# Mutating a nanobody against an Actinomycetes pyridoxamine 5'-phosphate oxidase domain protein

The target is a pyridoxamine 5'-phosphate oxidase N-terminal domain-containing protein from Actinomycetes.

Target sequence: MAGLEQLGSEKYALLTTFRRDGRAVATPLWVVPDGSGLGFWTVADSGKVKRIRNSGRVTVAPCDMRGKPTGEPVEATARIGDQADFQRVAGTLKKKYGLMGRLTVLGSRLRRGADGTVVVLVS

Starting nanobody, numbered sequentially along the chain: AVQLQASGGGFVQPGGSLRLSCAASGFTPSIDAVGWFRQAPGKEREFVSAILLRGGSTYYADSVKGRFTISRDNSKNTVYLQMNSLRAEDTATYYCAAMELFSEERSFPFYYWGQGTQVTVSS

This is the structural model for those sequences.
């Protein structure tokens, strides 16, 4: 889909996950391209990861840093990536966001440990 | 409340040195790093250097690496930027910021900015 793939060039994307009762929970995240889809990096022990493990249904929209949408949401499917996916997406994120990307990834892993973060793949 | 105050700017000839100070208060456990940024007139604010509060790792923009040194005095809750071998292109307003690098609610830094201090490098 042209809409989803294009979101990988945005600075921020609003990833919306859904509770079992259908309530939407939106999170502004750094986003990277991953093939024809998207990659996100986030806290492993988080509500969004739990929601994605329950249901892969998500929407993604461009947004500002505070999470205000700047374009229409795109329907998509999310999954939690494995170790190879993590290395690929983290590498792309560091390249896209430069030194701040490197600082943020390393600082978070030092604070949370190596298993404290995961990647989310969206297609 | 997180508060930061940058000081120590001034007028210096090329090749000279200055030491900037960032006095900090009100830090929460979520603050991961303190950084220095600079902004020249008509340009965007750019990263200069940062120090991680856990472990003390330091980071530098390529343009200042080898010339600038960031350090921290925990007893005074102060972060310093020693600037040596100053050049005309280092002229800018310098800002310090406390950073929450990562959270469940976002995958990118949140900044608490201090007031800036002017550094002018001129013959």
């Amino acid at each position: 889909m042209a809409g989803l793939e294009q979101l990988g060039s945005e600075k921020y994307a609003l990833l919306t996950t859904f509770r079992r009762d259908g309530r939407a929970v939106a999170t502004p995240l750094w986003v990277v391209p991953d093939g024809s889809g998207l990659g996100f990096w986030t806290v492993a022990d988080s509500g969004k990861v739990k929601r994605i493990r329950n249901s892969g249904r998500v929407t993604v929209a461009p947004c500002d840093m505070r999470g205000k949408p700047t374009g229409e949401p795109v329907e998509a499917t999310a999954r939690i990536g494995d170790q190879a996916d993590f290395q690929r997406v983290a590498g792309t994120l560091k390249k896209k966001y430069g030194l701040m990307g490197r600082l943020t990834v390393l600082g978070s892993r030092l604070r949370r440990g190596a298993d404290g973060t995961v990647v989310v793949l969206v297609s | 409340a997180v508060q930061l105050q940058a000081s120590g700017g001034g007028f210096v000839q090329p090749g000279g040195s200055l030491r900037l100070s960032c006095a900090a208060s009100g830090f929460t456990p979520s603050i991961d790093a303190v950084g220095w940024f600079r902004q020249a007139p008509g340009k965007e604010r750019e990263f200069v250097s940062a120090i991680l509060l856990r472990g003390g790792s330091t980071y530098y923009a390529d343009s200042v690496k080898g010339r600038f040194t960031i350090s921290r005095d925990n007893s005074k809750n102060t972060v310093y930027l020693q600037m040596n071998s100053l050049r005309a292109e280092d002229t800018a307003t310098y800002y310090c910021a406390a950073m929450e690098l990562f959270s469940e609610e976002r995958s990118f830094p949140f900044y608490y900015w201090g007031q800036g201090t002017q550094v002018t490098v001129s013959s």

Every complex here is a computed model, and every binding outcome is predicted from those models rather than measured.

## 1. S30G and F108L

In the binder's CDR1, S30 hydrogen-bonds through its backbone to target R111. F108 in CDR3 rests against target Y12, P28, L29, W30 and M65.

This mutant is predicted to bind worse, so the starting design remains the current lead. G30 and L108 keep the same partners, but binder S107 loses its contact with target W41 and its hydrogen bond to the target W30 backbone. Leucine may brace this part of CDR3 less well, though glycine's flexibility could also matter.

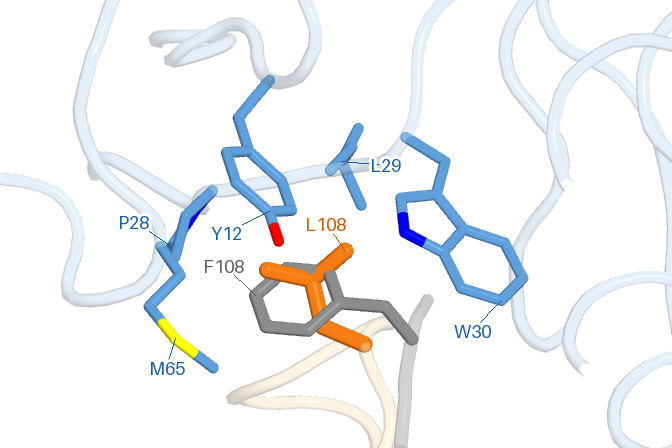
F108L beside target Y12, P28, L29, W30 and M65, with the old side chain gray, the new one orange and target residues blue. Here and below, any dashes link polar atoms that lie close in one sampled model; the description keeps to bonds found in a majority of the models.

## 2. L101G and S107T

Both mutations are in CDR3. L101 lies against L103 and T104 on a target helix, while S107 touches target L29 and W41 and hydrogen-bonds to the backbone of W30.

The pair comes out far behind in the prediction and is dropped. The model cannot place the binder reliably, so the new contacts are unknown. Glycine removes a hydrophobic side chain and threonine adds a methyl group where space may be tight, and either could be responsible.

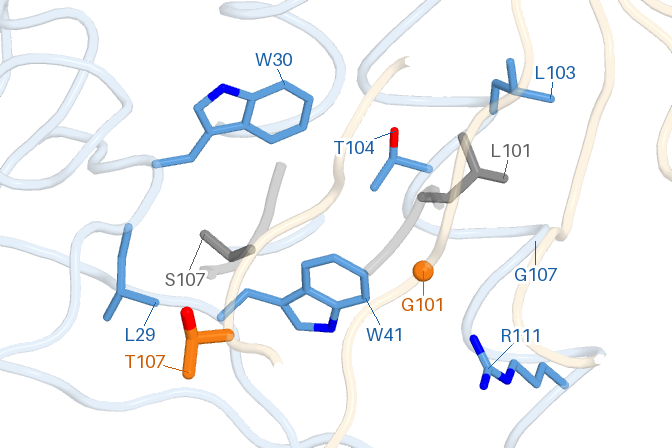
S107T and L101G laid onto the earlier design's pose, near target L29, W30, W41, L103 and T104.

## 3. R54L and Y59W

In CDR2, R54 presses against target R111, bringing like charges together. Y59 touches target L103 and L106 on the same helix as R111.

Predicted binding is stronger, and this mutant becomes the current lead. L54 meets target L110, W59 spreads across target L99, R102, L103 and L106, and binder L52 picks up target L106. Relief of charge repulsion and broader hydrophobic coverage of the helix are both plausible contributors.

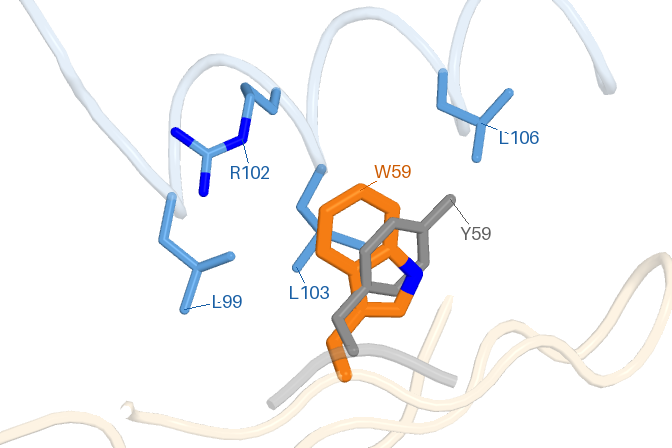
Y59W with target L99, R102, L103 and L106.

## 4. L52W and F102Y

L52 in CDR2 contacts target L103 and L106. F102 in CDR3 sits in a pocket between strands and helix, lined by target W41, T42, V43, S108, R112 and T117.

These mutations are predicted to be strongly deleterious, and neither is kept. W52 touches target G107 instead, while binder L54 loses target L110 and W59 loses target L99 and R102. Y102 hydrogen-bonds to the target V43 backbone but gives up T42 and T117. The bulky tryptophan may lift CDR2 off the helix, and the hydroxyl may fit the pocket poorly.

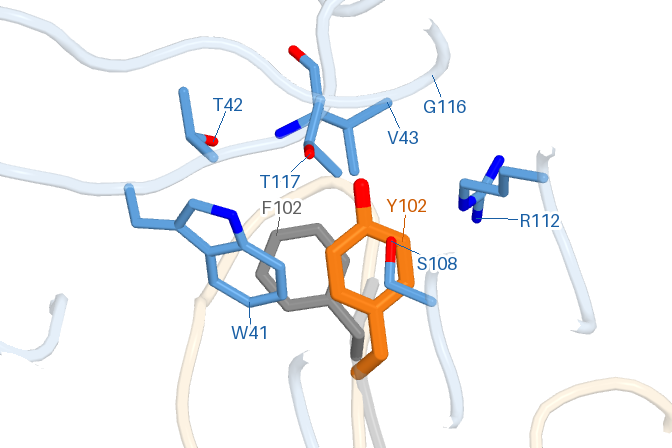
F102Y among target W41, T42, V43, S108, R112 and T117.

## 5. P29R and F110Y

P29 in CDR1 makes a backbone hydrogen bond to target R111. F110 in CDR3 has no consistent contact with the target.

The mutant comes out ahead in the prediction and takes over as the current lead. R29 keeps the backbone bond, and Y110 still has no regular partner on the target, so the contacts do not explain the gain.

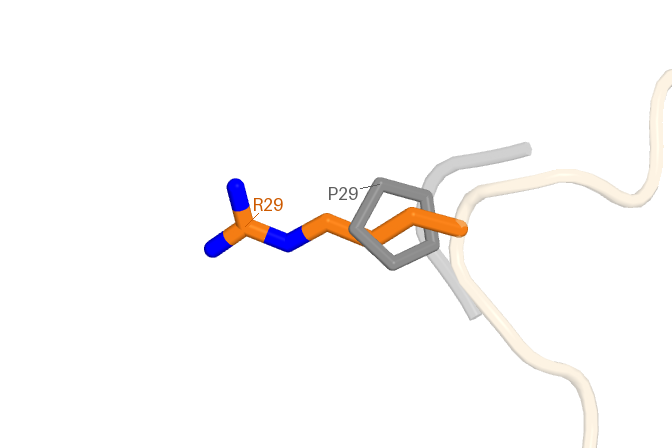
P29R, with no target residue near enough to be drawn.

## 6. W59Y and E104R

W59 in CDR2 covers target L99, R102, L103 and L106. E104 in CDR3 touches target V43 and S46, and its backbone hydrogen-bonds to target K48.

Predicted binding is much weaker, so the current lead stands. Y59 reaches only target L103 and L106, and binder S107 loses target L29. R104 keeps the backbone bond and forms a salt bridge with target D45, but also approaches target R112. Repulsion there may outweigh the new ion pair, adding to the loss of helix coverage.

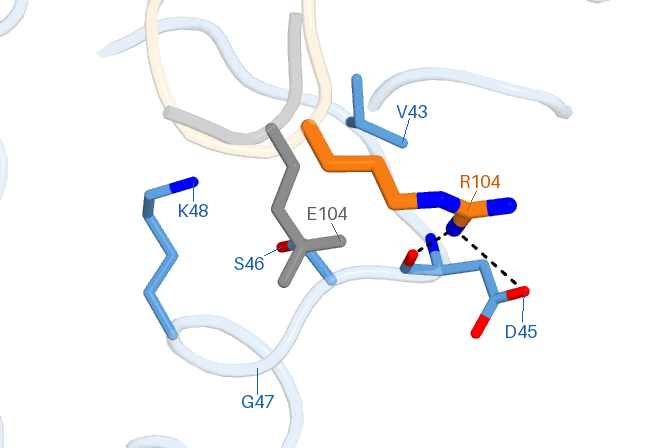
E104R near target V43, D45, S46 and K48.

## 7. L54Y and F108Y

L54 in CDR2 leans on target L110. F108 in CDR3 occupies the largely hydrophobic patch of target Y12, P28, L29, W30 and M65.

The combination is predicted to bind worse and is set aside. Y54 switches to target R111 and hydrogen-bonds to it, while Y108 keeps the patch and adds a bond to the target M65 backbone. These new bonds may not repay the cost of stripping water from the hydroxyls.

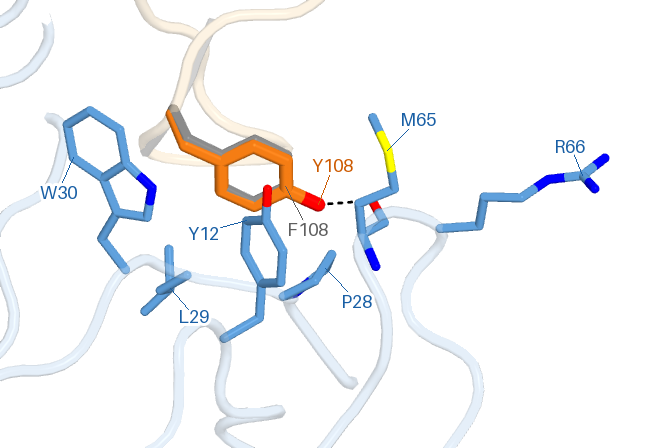
F108Y against target Y12, P28, L29, W30 and M65.

## 8. L101D and S107D

In CDR3, L101 contacts target L103 and T104. S107 sits by target L29 and W41, bonded to the W30 backbone.

The prediction puts this mutant far behind the current lead, and it is discarded. No trustworthy binding arrangement emerges. Burying a carboxylate against nonpolar groups is generally costly, which could apply at either position.

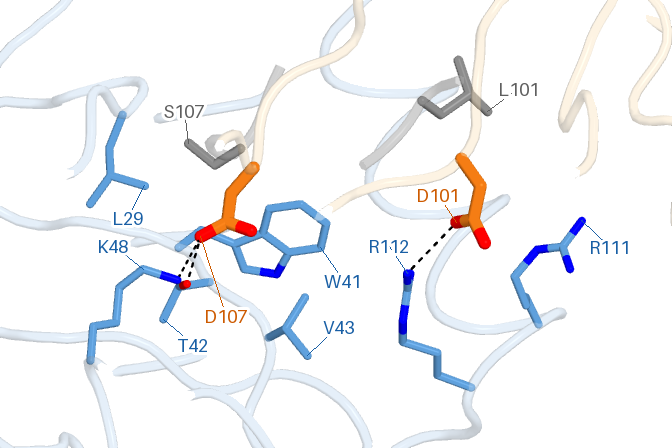
S107D and L101D, shown with target L29, W41, T42, V43, K48, R111 and R112.

## 9. R29W and S107Y

R29 in CDR1 holds target R111 through a backbone hydrogen bond. S107 in CDR3 is tucked against target L29 and W41 and bonds to the W30 backbone.

This mutant is predicted to bind much worse and is not carried forward. W29 keeps its bond and also lies against target R111. Y107 leaves serine's partners for target T42 and V43, which binder F102 loses, and binder I31 loses a backbone bond to target R111. The large ring seems to compete with F102 for space.

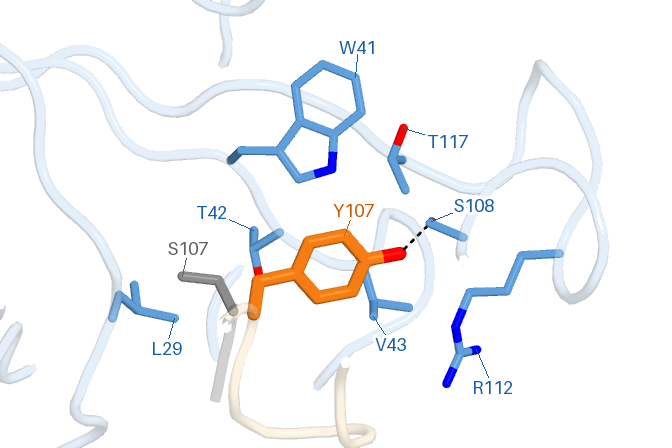
S107Y with target L29, W41, T42 and V43 among the surrounding residues.

## 10. D32N

D32 in CDR1 forms a salt bridge with target R111. Asparagine has nearly the same shape but no charge.

The mutation is predicted to be strongly deleterious, so D32 stays. N32 only grazes target R111, and the backbone bond from binder I31 to that arginine disappears too. With nothing else mutated, this points to the negative charge, which may also hold R111 in place for the rest of CDR1.

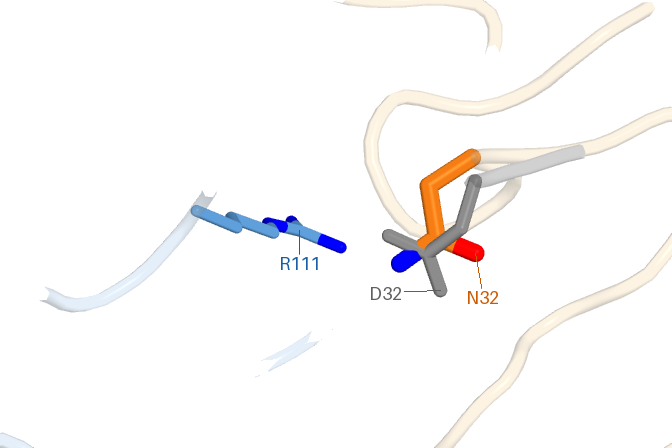
D32N next to target R111.

## 11. F102I and R106G

In CDR3, F102 fills the pocket of target W41, T42, V43, S108, R112 and T117. R106 merely brushes target T27, P28 and L29.

Predicted binding is weaker, leaving the current lead in place. I102 loses target S108 and T117 but gains a backbone bond to R112, and G106 stays peripheral. Binder L101 shifts from target L103 to G107, and binder D32 adds packing against target R111. Isoleucine's branching near the backbone may suit the pocket poorly, or glycine may loosen the loop.

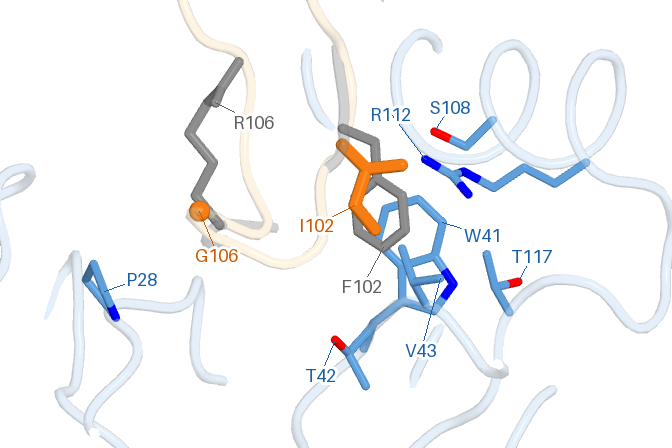
F102I and R106G with target P28, W41, T42, V43, S108, R112 and T117.

## 12. W59Y

Here the CDR2 tryptophan spanning target L99, R102, L103 and L106 reverts to tyrosine on its own.

The reversion comes out behind in the prediction, and W59 is retained. Y59 touches only target L103, and binder I31 loses its backbone bond to target R111. This supports a benefit from the larger ring along the helix. Mutant 6 falls further from the same lead, which suggests that E104R carries its own penalty.

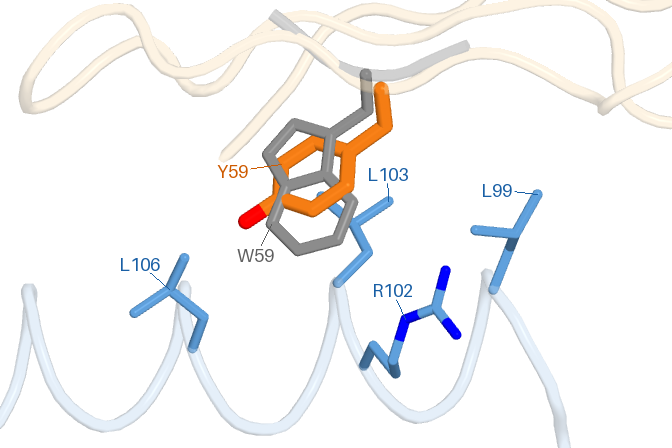
W59Y alongside target L99, R102, L103 and L106.

## 13. E104T and P109M

In CDR3, E104 contacts target V43 and S46 and makes a backbone bond to K48. P109 rests on target W30 and M100.

The mutant is predicted to bind far worse and is dropped. T104 keeps target V43 and K48 but loses S46, M109 trades target W30 for L103, and binder S107 loses target L29. Losing proline's rigidity may reshape the loop, and losing glutamate's charge near target K48 could also hurt.

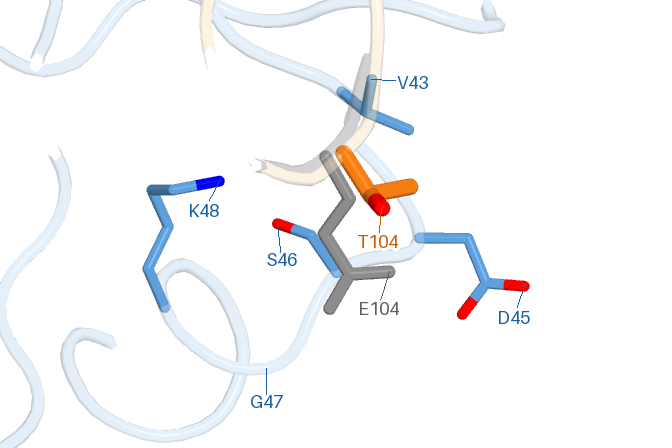
E104T beside target V43, D45, S46 and K48.

## 14. D32N and E105T

D32 supplies the CDR1 salt bridge to target R111, while E105 in CDR3 has only glancing contact with target T27 and P28.

Predicted binding is much weaker, and the current lead is unchanged. The salt bridge is gone, and T105 remains marginal. Binder S30 gains a backbone bond to target R111 as I31 loses one, and binder E104 loses target S46. D32N alone gives a large predicted loss, and E105T evidently does not rescue it.

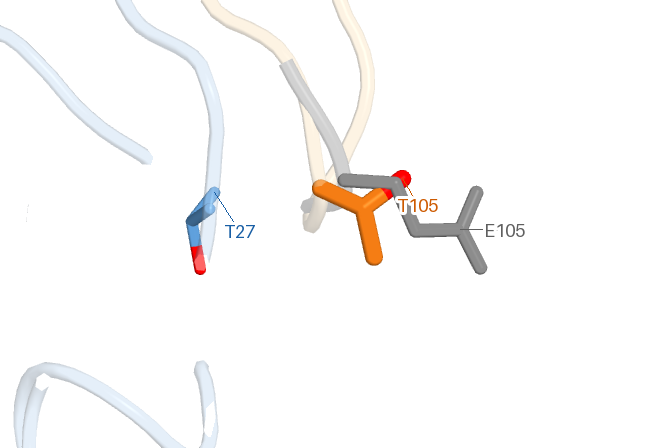
E105T near target T27.

## 15. F102L

This single CDR3 mutation replaces the ring that contacts target W41, T42, V43, S108, R112 and T117 with a smaller aliphatic side chain.

It is predicted to be beneficial, making this mutant the current lead. L102 fits against target W41, V43 and S108 and forms a backbone bond to R112, while binder L101 moves from target L103 to G107. The isoleucine in mutant 11 comes with the same bond and shift, so those alone do not explain the gain. Leucine's shape, which preserves the S108 contact, may fit better, although R106G clouds that comparison.

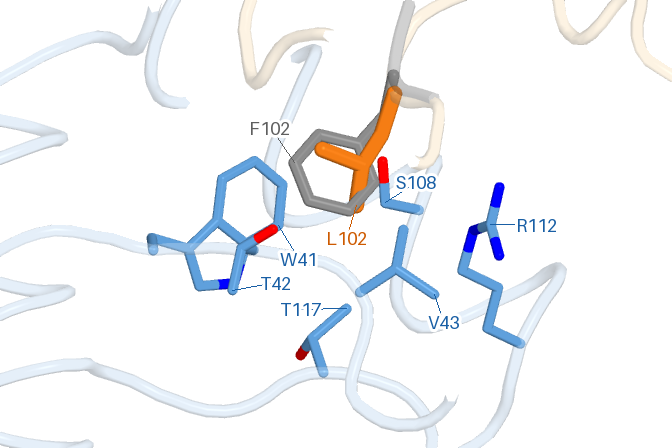
F102L surrounded by target W41, T42, V43, S108, R112 and T117.

## 16. S103V and E104S

S103 in CDR3 lightly skims target V43 and R112. Its neighbor E104 touches target S46 and makes the backbone bond to K48.

The pair comes out far behind in the prediction and is not kept. V103 remains marginal, S104 keeps only the backbone bond, and binder L102 gains target T42. Such small contact changes hardly explain the drop, though the lost charge or altered loop preferences might.

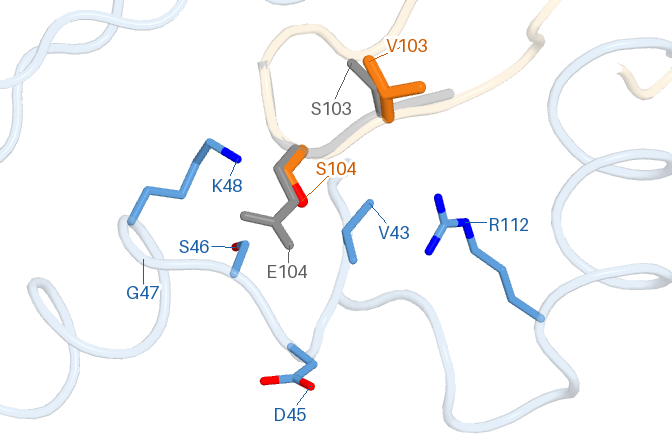
E104S and S103V with target V43, D45, S46, K48 and R112.

## The final design and what the target wants

The best design overall is mutant 15, which carries P29R, R54L, Y59W, F102L and F110Y. It is predicted to bind far better than the starting nanobody, and its interface is modeled with confidence.

Final sequence: AVQLQASGGGFVQPGGSLRLSCAASGFTRSIDAVGWFRQAPGKEREFVSAILLLGGSTWYADSVKGRFTISRDNSKNTVYLQMNSLRAEDTATYYCAAMELLSEERSFPYYYWGQGTQVTVSS

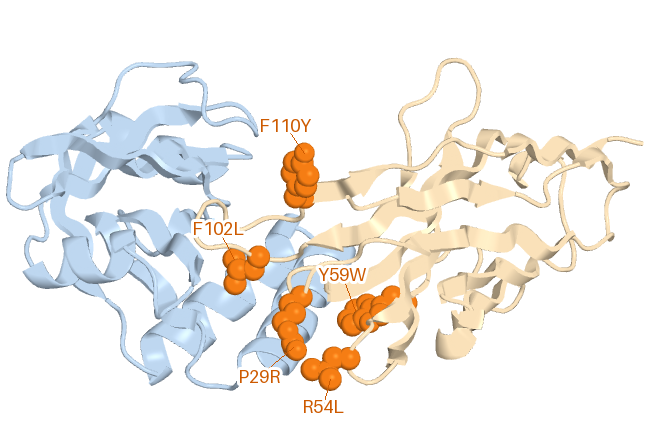
The whole final complex, with the target pale blue, the binder pale orange and side chains that differ from the start as orange spheres.

Along the target helix running from L99 to R112, the predictions favor hydrophobic coverage by binder F47, L52, L54, W59 and L101, plus a negative charge at binder position 32 to pair with target R111. Single mutations support W59 and D32. The leucines change only in paired mutations, and framework F47 is untested.

In CDR3, the predictions favor leucine over phenylalanine at 102, against target W41, V43 and S108. Paired mutations also argue for keeping glutamate at 104 near target K48, a small serine at 107 bonded to the target W30 backbone, and F108 and P109 against that same tryptophan. Binder R29 and Y110 are favored together, for no clear structural reason.

The predictions disfavor neutralizing binder D32 and, less certainly, placing arginine at 104, bulky rings at 52 or 107, or aspartates at 101 and 107. An added hydrogen bond or salt bridge is no guarantee of improvement here, since several mutants gain one and are still predicted to bind worse.